Variants of a minibinder against Arabidopsis uroporphyrinogen decarboxylase 1

The binder covers a surface built mostly of loops, with arginines set among aromatic and aliphatic side chains, on chloroplastic uroporphyrinogen decarboxylase 1 (HEME1) from Arabidopsis thaliana. It has 101 residues and meets this surface mainly through its fourth helix. All structures and changes in binding described here are computed, and none is measured.

Target sequence: SSSSSDPLLVKAAKGQAISRPPAWMMRQAGRYMAVYQKLAKKHPSFRERSENTDLIVEISLQPWQAFRPDGVIIFSDILTPLPAFGVPFDIEEVKGPVIQSPIRTEEDMKRLHPIDFEKLQFVGDSLKILRREVGEHAAVLGFVGAPWTIATYIVEGGTTRTYTVIKNMCHTAPDVLRALLSHLTKAITEYVVYQVEHGAHCIQIFDSWGGQLTPEMWERWSKPYIEEIIHAVKKRCPDTPIVFYINGNGGLLERMKGTGADVIGLDWTVDMADGRRRLGSEVSVQGNVDPAYLFSPLPALTEEIERVVKCAGPKGHILNLGHGVLVGTPEEAVAHFFETARNLDYQTLFQNHVPAEKAEPELVV

Starting binder sequence: SPEEVLEKFKEALRKAEELGNPEQALERLLQLFYALVDEIMRLMREGVSPEEIQRLLDLIEELFEALENIATQLGDPTLAFSIEELFGYIMMLLQSLQSRE

This is the structural model for those sequences.
């Protein structure tokens, strides 16, 4: 390995030469693990688990202790910062997050204020501890929700499958929606910088609901705000890679590249070779093993991991699922995924290629 | 047959819903859910009519609702969200297979 102090995941994100892909999983800490279930019984309040520094750190480290991933993401939620800029929410047993005072009008906008990090000390403290505990061996990952995704919760008042209120607002009150998205852009920018300053090596932006928009609507109502966040963060934190992921992103890949993110996360519906060809070699990729393979016999999982890695090529690849870990996933399969990744060697994996004489440049790099 | 599959899973669902322990019920319902998805995929590959498949798809929604109810009983919003993500994933998978046939 290189003598560089950067974690393997950071090197991959920057397209540097490395000997194997780093690996981590979206939702790698969670209820599929027996150790998490035991902790959740002892501390049944989700707010406590997600806002108490000691619990956050314990949960974040559970997959590290079990599997040794190349990335350790802070246990948090994309809604965590909302109270810090004037949007309190409740966690209800039946409905999950509920925003009792949605923002839909100019008058509602008056409740917003600049982000107050006094309300988010548990995030900063947790990241510092994680950086100290694992930062010599793994990248510490922070994350945020993109402005459109956050706005859907704030406008809808909770989780919905239809998004009818915010979609209607695009037509009936577009200036209010733009003002909301602009406020969120500023708050999220500061929150990204805050996480970097407190120990994160890399930040992932989730536009979880961006795939619910047509490509034209996504370019109008989501992309410009994500571009602004990435541009501002790159000026203030030039060494910090940004990963950008959307659920259901097959129709958006080239548009996502246009945001300036360092890494594009591919979902499971995209063939990795096709996604790599569409994105080109200038940006790195993350993903994209179909999570259903974690339910397959272990040799089949190995074969699919190797196939995805071969398609992604030996530069600019962060191995991950193309979706968060599915509920009910066997812990043994997750362990096998990380063991397989740790034992990969690019030189061995690509030894049968003749790069200068390949007839088809369909493979990446 | 699709009729035999439907009756088998309906009976198993009723038995799983009668379990008094919500964590035990969750485990059983997830097993049934994934098993039913596998059977639907097999029947789709065999060319079973969309009308016959629709009744099994309705049962998937019933199983999903049972899973959501268990998530509520367990009081874990992370689990509830993960179950919603699973539903979205499965529906996308099945629609993709359906449009090919």
């Amino acid at each position: 390995s290189s003598s560089s102090s950067d974690p393997l995941l950071v090197k991959a994100a920057k397209g540097q030469a490395i000997s194997r892909p780093p690996a981590w999983m979206m939702r790698q800490a969670g209820r599929y693990m027996a150790v998490y279930q035991k902790l959740a019984k002892k501390h049944p309040s989700f707010r406590e688990r997600s806002e108490n520094t000691d619990l956050i750190v314990e949960i974040s480290l559970q997959p590290w202790q079990a599997f040794r991933p190349d990335g350790v993401i802070i246990f948090s939620d994309i809604l965590t910062p909302l109270p810090a800029f004037g949007v309190p929410f409740d966690i209800e047993e039946v409905k999950g997050p509920v925003i009792q005072s949605p923002i839909r009008t100019e008058e509602d906008m008056k409740r917003l204020h600049p982000i107050d990090f006094e309300k988010l000390q548990f995030v900063g403290d947790s990241l510092k501890i994680l950086r100290r505990e694992v930062g010599e061996h793994a990248a510490v990952l922070g994350f945020v929700g993109a402005p459109w995704t956050i706005a859907t919760y704030i406008v809808e008042g909770g989780t919905t499958r239809t998004y009818t209120v915010i979609k209607n607002m695009c037509h009936t009150a577009p200036d209010v929606l733009r003002a909301l998205l602009s406020h969120l852009t500023k708050a999220i920018t500061e929150y990204v910088v805050y996480q970097v300053e407190h120990g994160a090596h890399c930040i992932q932006i989730f536009d979880s609901w961006g795939g619910q928009l047509t490509p034209e609507m996504w370019e109008r109502w989501s992309k410009p705000y994500i571009e602004e966040i990435i541009h501002a963060v790159k000026k203030r934190c030039p060494d910090t890679p940004i990963v950008f992921y959307i659920n259901g992103n097959g129709g958006l890949l080239e548009r996502m590249k246009g945001t300036g993110a360092d890494v594009i996360g591919l979902d499971w519906t995209v063939d990795m070779a096709d996604g790599r060809r569409r994105l080109g070699s200038e940006v790195s990729v993350q993903g994209n093993v179909d999570p259903a393979y974690l339910f397959s016999p272990l040799p089949a999982l190995t074969e699919e991991i190797e196939r995805v890695v071969k398609c992604a090529g030996p530069k600019g690849h962060i191995l991950n699922l193309g979706h968060g870990v599915l509920v009910g996933t066997p812990e043994e399969a997750v362990a096998h995924f990380f063991e397989t990744a740790r034992n990969l060697d690019y030189q061995t994996l690509f030894q049968n290629h003749v790069p200068a004489e390949k007839a088809e440049p369909e493979l990446v790099v | 047959s699709p009729e035999e599959v439907l009756e088998k899973f309906k009976e198993a669902l009723r038995k799983a819903e009668e379990l008094g322990n919500p964590e035990q019920a969750l485990e059983r319902l997830l097993q049934l859910f994934y098993a039913l998805v596998d059977e639907i995929m097999r029947l789709m590959r065999e060319g079973v009519s969309p009308e016959e498949i629709q009744r099994l798809l309705d049962l998937i929604e019933e199983l999903f609702e049972a899973l959501e109810n268990i998530a509520t009983q367990l009081g874990d919003p992370t689990l509830a969200f993960s179950i919603e993500e699973l539903f979205g994933y499965i529906m996308m998978l099945l629609q993709s297979l359906q449009s090919r046939e």

Each trial edits the reference, meaning the best design so far, and is compared with it. The starting binder is the first reference.

Trial 1. Introduced together, glutamate 85 to glutamine and methionine 92 to serine are a large setback for predicted binding. In the reference, binder Glu85 forms a salt bridge with target Arg27, and binder Met92 rests against target Trp268. The variant cannot be placed reliably on the target. Loss of the charge, the nonpolar bulk or both may be responsible.

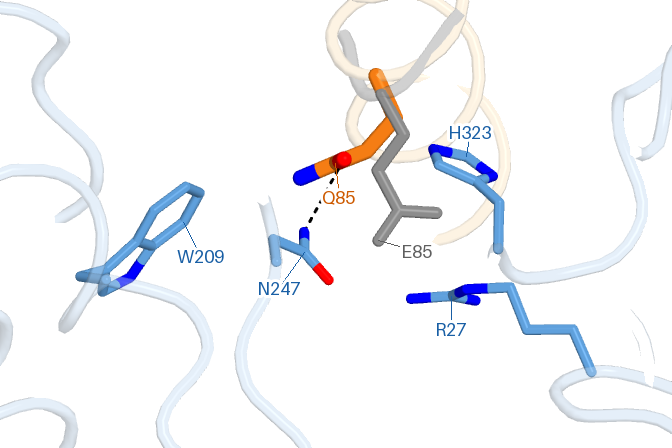
Glutamate 85 to glutamine near target Arg27 and His323, with the old side chain gray, the new one orange and target residues blue. Only one of the repeated predictions is pictured each time, with dashes for its possible hydrogen bonds; some don't hold up in repeat predictions, and the text doesn't count them.

Trial 2. With serine 82 to tyrosine and phenylalanine 87 to tyrosine, the design is predicted to bind worse. Binder Ser82 only grazes target Arg27 and Val327, whereas Tyr82 lies against target Arg27 and Arg31. Either ring at binder position 87 contacts target Arg161, which binder Glu84 now also reaches. These added contacts do not explain the decline, and neither edit can be singled out.

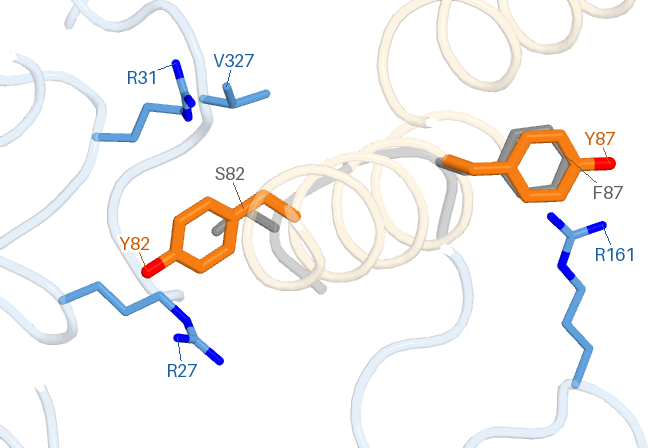
Serine 82 to tyrosine and phenylalanine 87 to tyrosine, with target Arg27, Arg31, Arg161 and Val327.

Trial 3. Proline 77 to leucine is classed as affinity-enhancing in the prediction. At the start of the fourth helix, binder Pro77 touches target Phe46 and Ile91; leucine keeps the first contact and trades the second for target Pro97. A larger, more flexible nonpolar side chain may fit this hydrophobic patch better. The Leu77 variant becomes the reference.

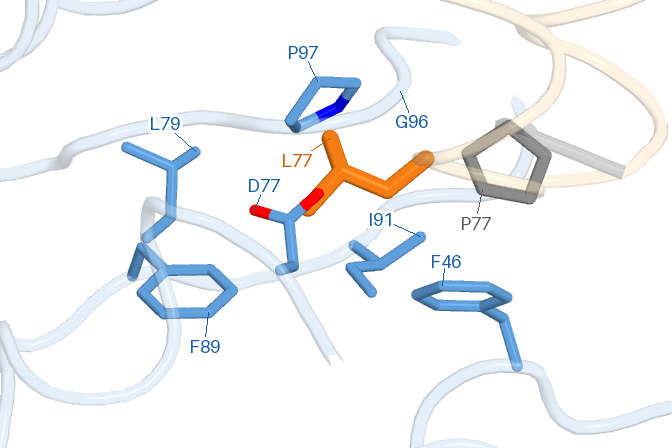
Proline 77 to leucine, with target Phe46, Ile91 and Pro97.

Trial 4. Changing tyrosine 34 to phenylalanine sharply lowers predicted affinity. From the second helix, binder Tyr34 leans on target Phe295 and makes a hydrogen bond to the backbone of target Val327. The variant lacks only the hydroxyl yet has no dependable bound arrangement, which suggests that this bond helps anchor the reference.

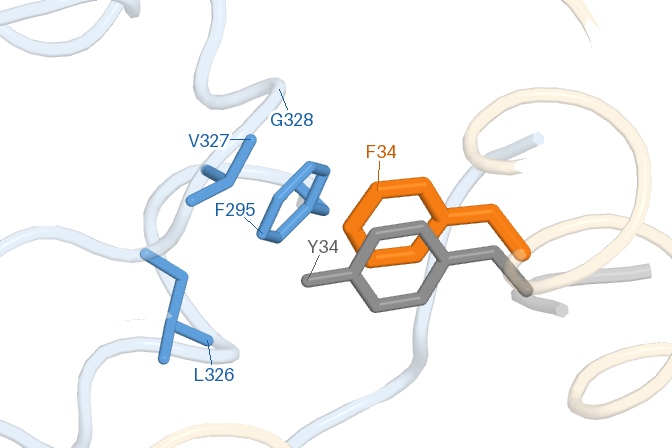
Tyrosine 34 to phenylalanine, with target Phe295, Leu326 and Val327.

Trial 5. If the binder undergoes the edit threonine 78 to glutamate, its complex is expected to form about as readily. Binder Thr78, in the fourth helix, contacts target Phe46. Glutamate keeps that contact and adds a hydrogen bond to target Tyr36 and a salt bridge to target Arg49. However, the binder shifts, and its Glu23 and Asp76 lose their salt bridges to target Arg31 and Arg49, respectively. Gains and losses may cancel, and the reference keeps Thr78.

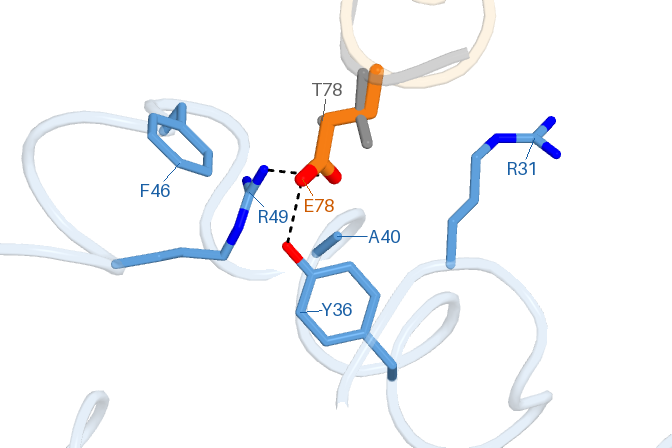
Threonine 78 to glutamate near target Tyr36, Phe46 and Arg49, with the old binder laid onto the new pose.

Trial 6. Introduced into the reference, tyrosine 34 to methionine is a major setback for modelled binding. Methionine offers neither a ring for target Phe295 nor a hydroxyl for the backbone of target Val327, and no trustworthy placement emerges. Hydrophobic character alone appears insufficient at this position.

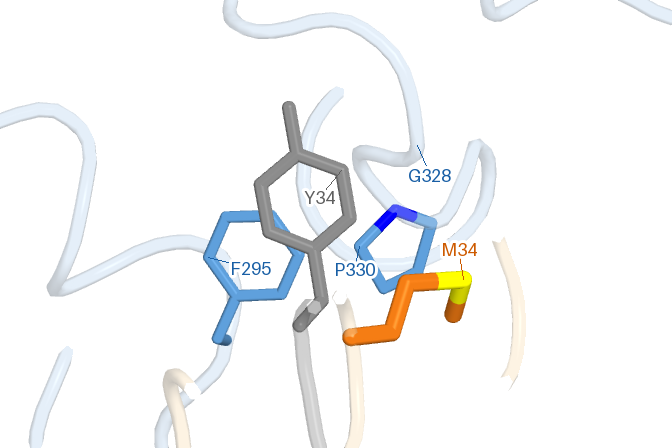
Tyrosine 34 to methionine near target Phe295, Gly328 and Pro330, with the old binder superimposed on the new pose.

Trial 7. For the tyrosine 34 to tryptophan variant, the interface is predicted to bind worse. Binder Trp34 settles against target Leu326, giving up tyrosine's contact with target Phe295 and its backbone hydrogen bond. Binder Leu86 also loses target Leu326. These losses seem to outweigh gains elsewhere, including a salt bridge from binder Glu61 to target Arg161.

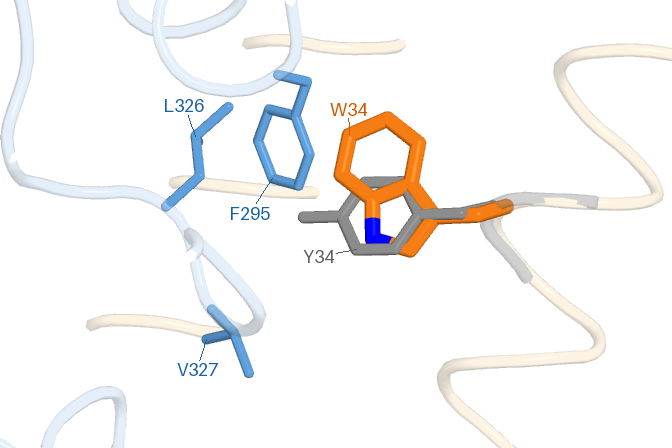
Tyrosine 34 to tryptophan, with target Phe295, Leu326 and Val327.

Trial 8. Glutamine 73 to asparagine is computed to be affinity-reducing. Binder Gln73, in the third helix, only brushes target Glu93, and the shorter amide has no stable target contact. Binder Leu77 and Phe81 gain packing, while binder Met92 parts from target Trp268 and binder Glu23 loses its salt bridge to target Arg31. The effect may be indirect, since the contacts at position 73 do not account for it.

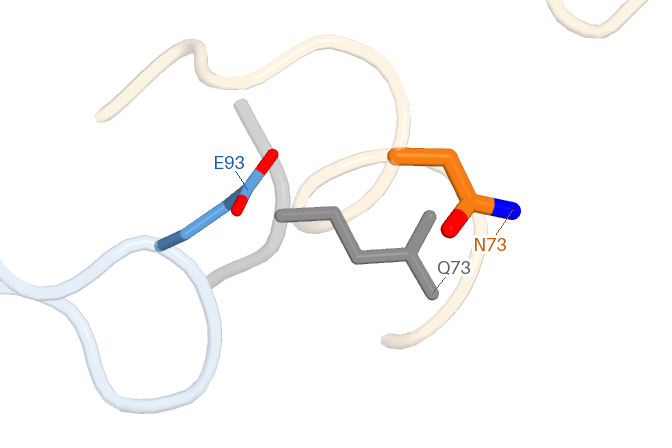
Glutamine 73 to asparagine, with target Glu93.

Trial 9. Changing threonine 78 to aspartate raises predicted affinity. In place of threonine's contact with target Phe46, binder Asp78 lies against target Arg31 and Tyr36, hydrogen-bonds to that tyrosine and forms a salt bridge with target Arg49. The binder shifts, bringing its Phe81 onto target Phe46 and Gly96 and its Tyr34 onto target Leu326. Glutamate makes the same polar links and gives up the same salt bridges from binder Glu23 and Asp76, so the advantage plausibly comes from aspartate's shorter reach and the packing it allows. Asp78 joins Leu77 in the reference.

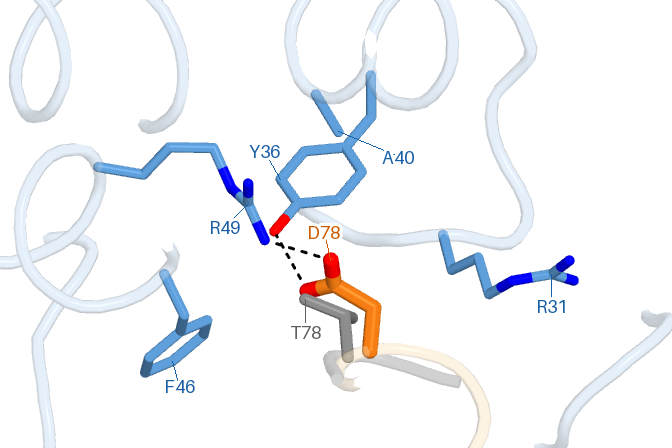
Threonine 78 to aspartate near target Arg31, Tyr36, Phe46 and Arg49, with the old binder laid onto the new pose.

Trial 10. If the binder takes both aspartate 78 to tryptophan and glycine 88 to phenylalanine, the complex is expected to form less readily. Binder Trp78 contacts target Arg27, Phe46 and Phe75, among others, but lacks aspartate's links to target Tyr36 and Arg49. Binder Gly88 scarcely meets target His323, whereas Phe88 reaches target Asn247 and Gly248. The binder moves, and its Phe81 leaves target Phe46 and Gly96. Added bulk apparently fails to repay these losses, although the share of each edit is unresolved.

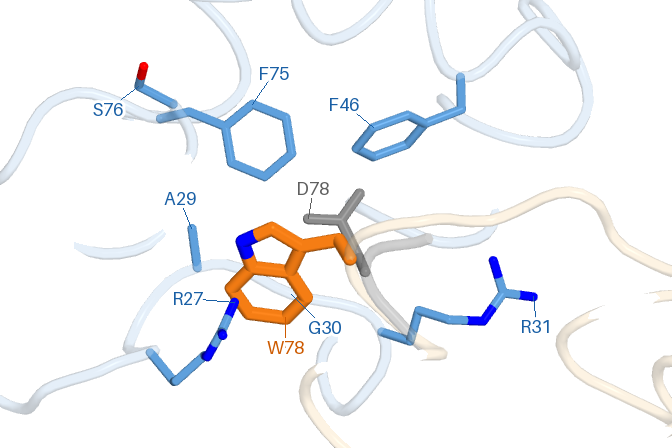
Aspartate 78 to tryptophan near target Arg27, Phe46 and Phe75, with the old binder superimposed on the new pose.

Trial 11. Introduced into the current reference, tyrosine 34 to tryptophan is an improvement for predicted binding. The hydrogen bond to target Val327 disappears, but binder Trp34 retains target Phe295 and Leu326 and adds target Ala292. The same edit is unfavorable in trial 7, where the only other sequence difference is Thr78 in place of Asp78. The shift that accompanies Asp78 probably positions the larger ring so that its packing compensates for the missing bond. Trp34 is carried forward.

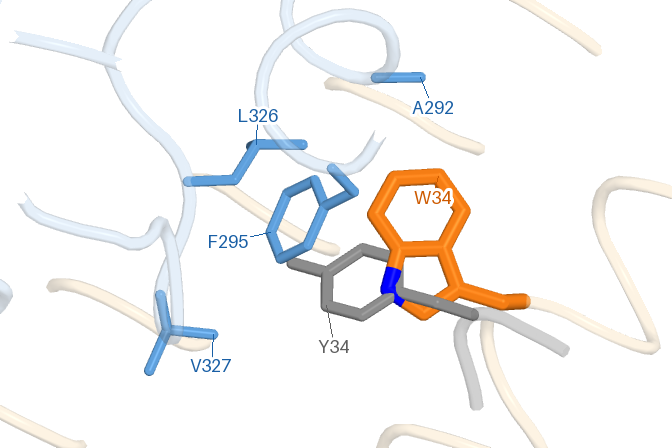
Tyrosine 34 to tryptophan, with target Ala292, Phe295, Leu326 and Val327.

Trial 12. With tryptophan 34 to phenylalanine and aspartate 78 to glutamate, the modelled interface binds far worse. Binder Phe34 keeps target Phe295 but loses target Ala292 and Leu326. Binder Glu78 preserves the links to target Tyr36 and Arg49 while touching target Phe46 instead of Arg31, and binder Leu77 loses target Phe46 and Val94. Both the smaller ring and the longer acid could contribute, consistent with the single edits at these positions.

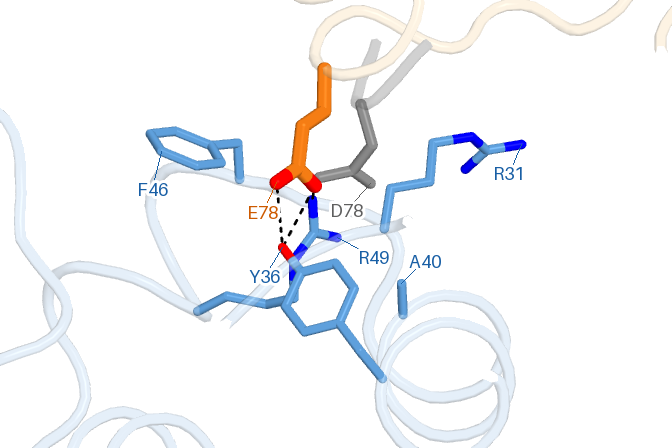
Aspartate 78 to glutamate, with target Arg31, Tyr36, Phe46 and Arg49.

Trial 13. The pair tyrosine 89 to leucine and glutamine 95 to valine is predicted to be strongly affinity-reducing. In the reference's fourth helix, Tyr89 nestles among target Trp268, Pro291, His323 and Leu326 and hydrogen-bonds to target Asp290. Binder Gln95 bonds to the backbone of target Gly211. Neither new side chain can make such bonds, which may be why the variant finds no convincing position on the target, but their effects cannot be separated.

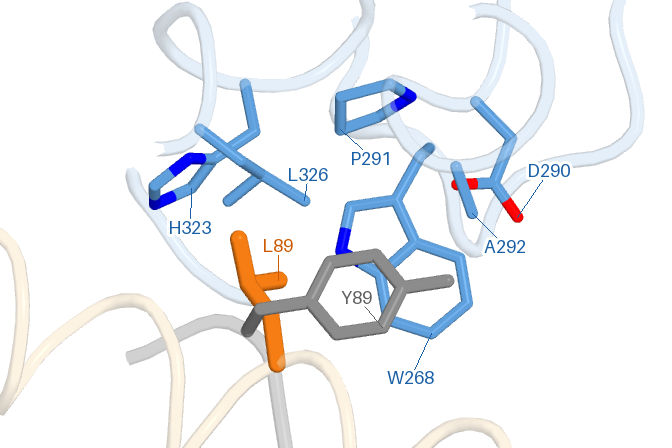
Tyrosine 89 to leucine, with target Trp268, Asp290, Pro291, His323 and Leu326.

Trial 14. Changing serine 82 to valine greatly lowers computed affinity. Both binder residues touch target Val327. Nearby, binder Leu77 exchanges target Phe46 and Val94 for Ile91 and Glu92, and binder Asp78 loses target Arg31. The local contact does not explain so large a decline, though a branched side chain may disturb how the fourth helix sits.

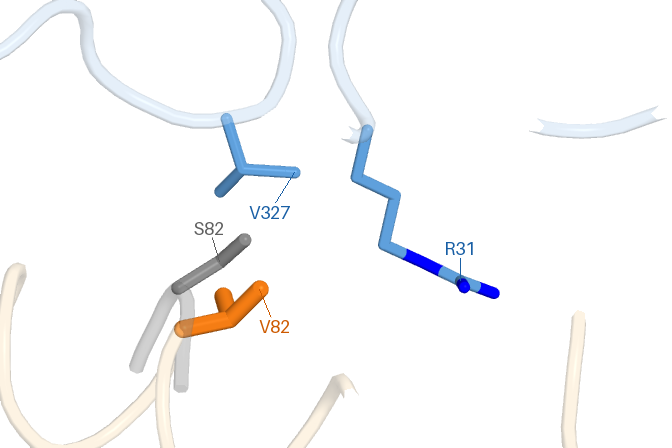
Serine 82 to valine, with target Arg31 and Val327.

The best design overall is that of trial 11, which carries proline 77 to leucine, threonine 78 to aspartate and tyrosine 34 to tryptophan. It is predicted to bind far better than the starting binder, and its interface is modelled with confidence.

Final binder sequence: SPEEVLEKFKEALRKAEELGNPEQALERLLQLFWALVDEIMRLMREGVSPEEIQRLLDLIEELFEALENIATQLGDLDLAFSIEELFGYIMMLLQSLQSRE

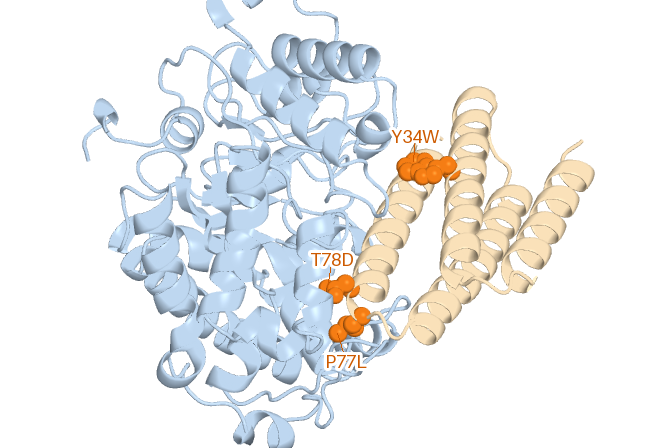
The whole final complex, with the target pale blue, the binder pale orange and side chains that differ from the start as orange spheres.

Against this target, the predictions favor a fourth helix that begins with a nonpolar leucine at binder position 77, beside target Phe46, and a short acid at 78, paired with target Tyr36 and Arg49. At binder position 34, facing target Phe295, they favor tryptophan when Asp78 is present and tyrosine when Thr78 is. They also favor keeping binder Glu85 for target Arg27, Tyr89 for the pocket around target Trp268 and Asp290, and the nonpolar Met92 and hydrogen-bonding Gln95, although this evidence comes only from paired edits.

Binder position 82 fares best as a small serine, and position 73 as glutamine rather than asparagine. The predictions disfavor phenylalanine or methionine at 34, valine at 82, and the paired aromatic substitutions at 82 and 87 or at 78 and 88. Additional contacts appear to help only when they suit the way the whole binder sits on the target.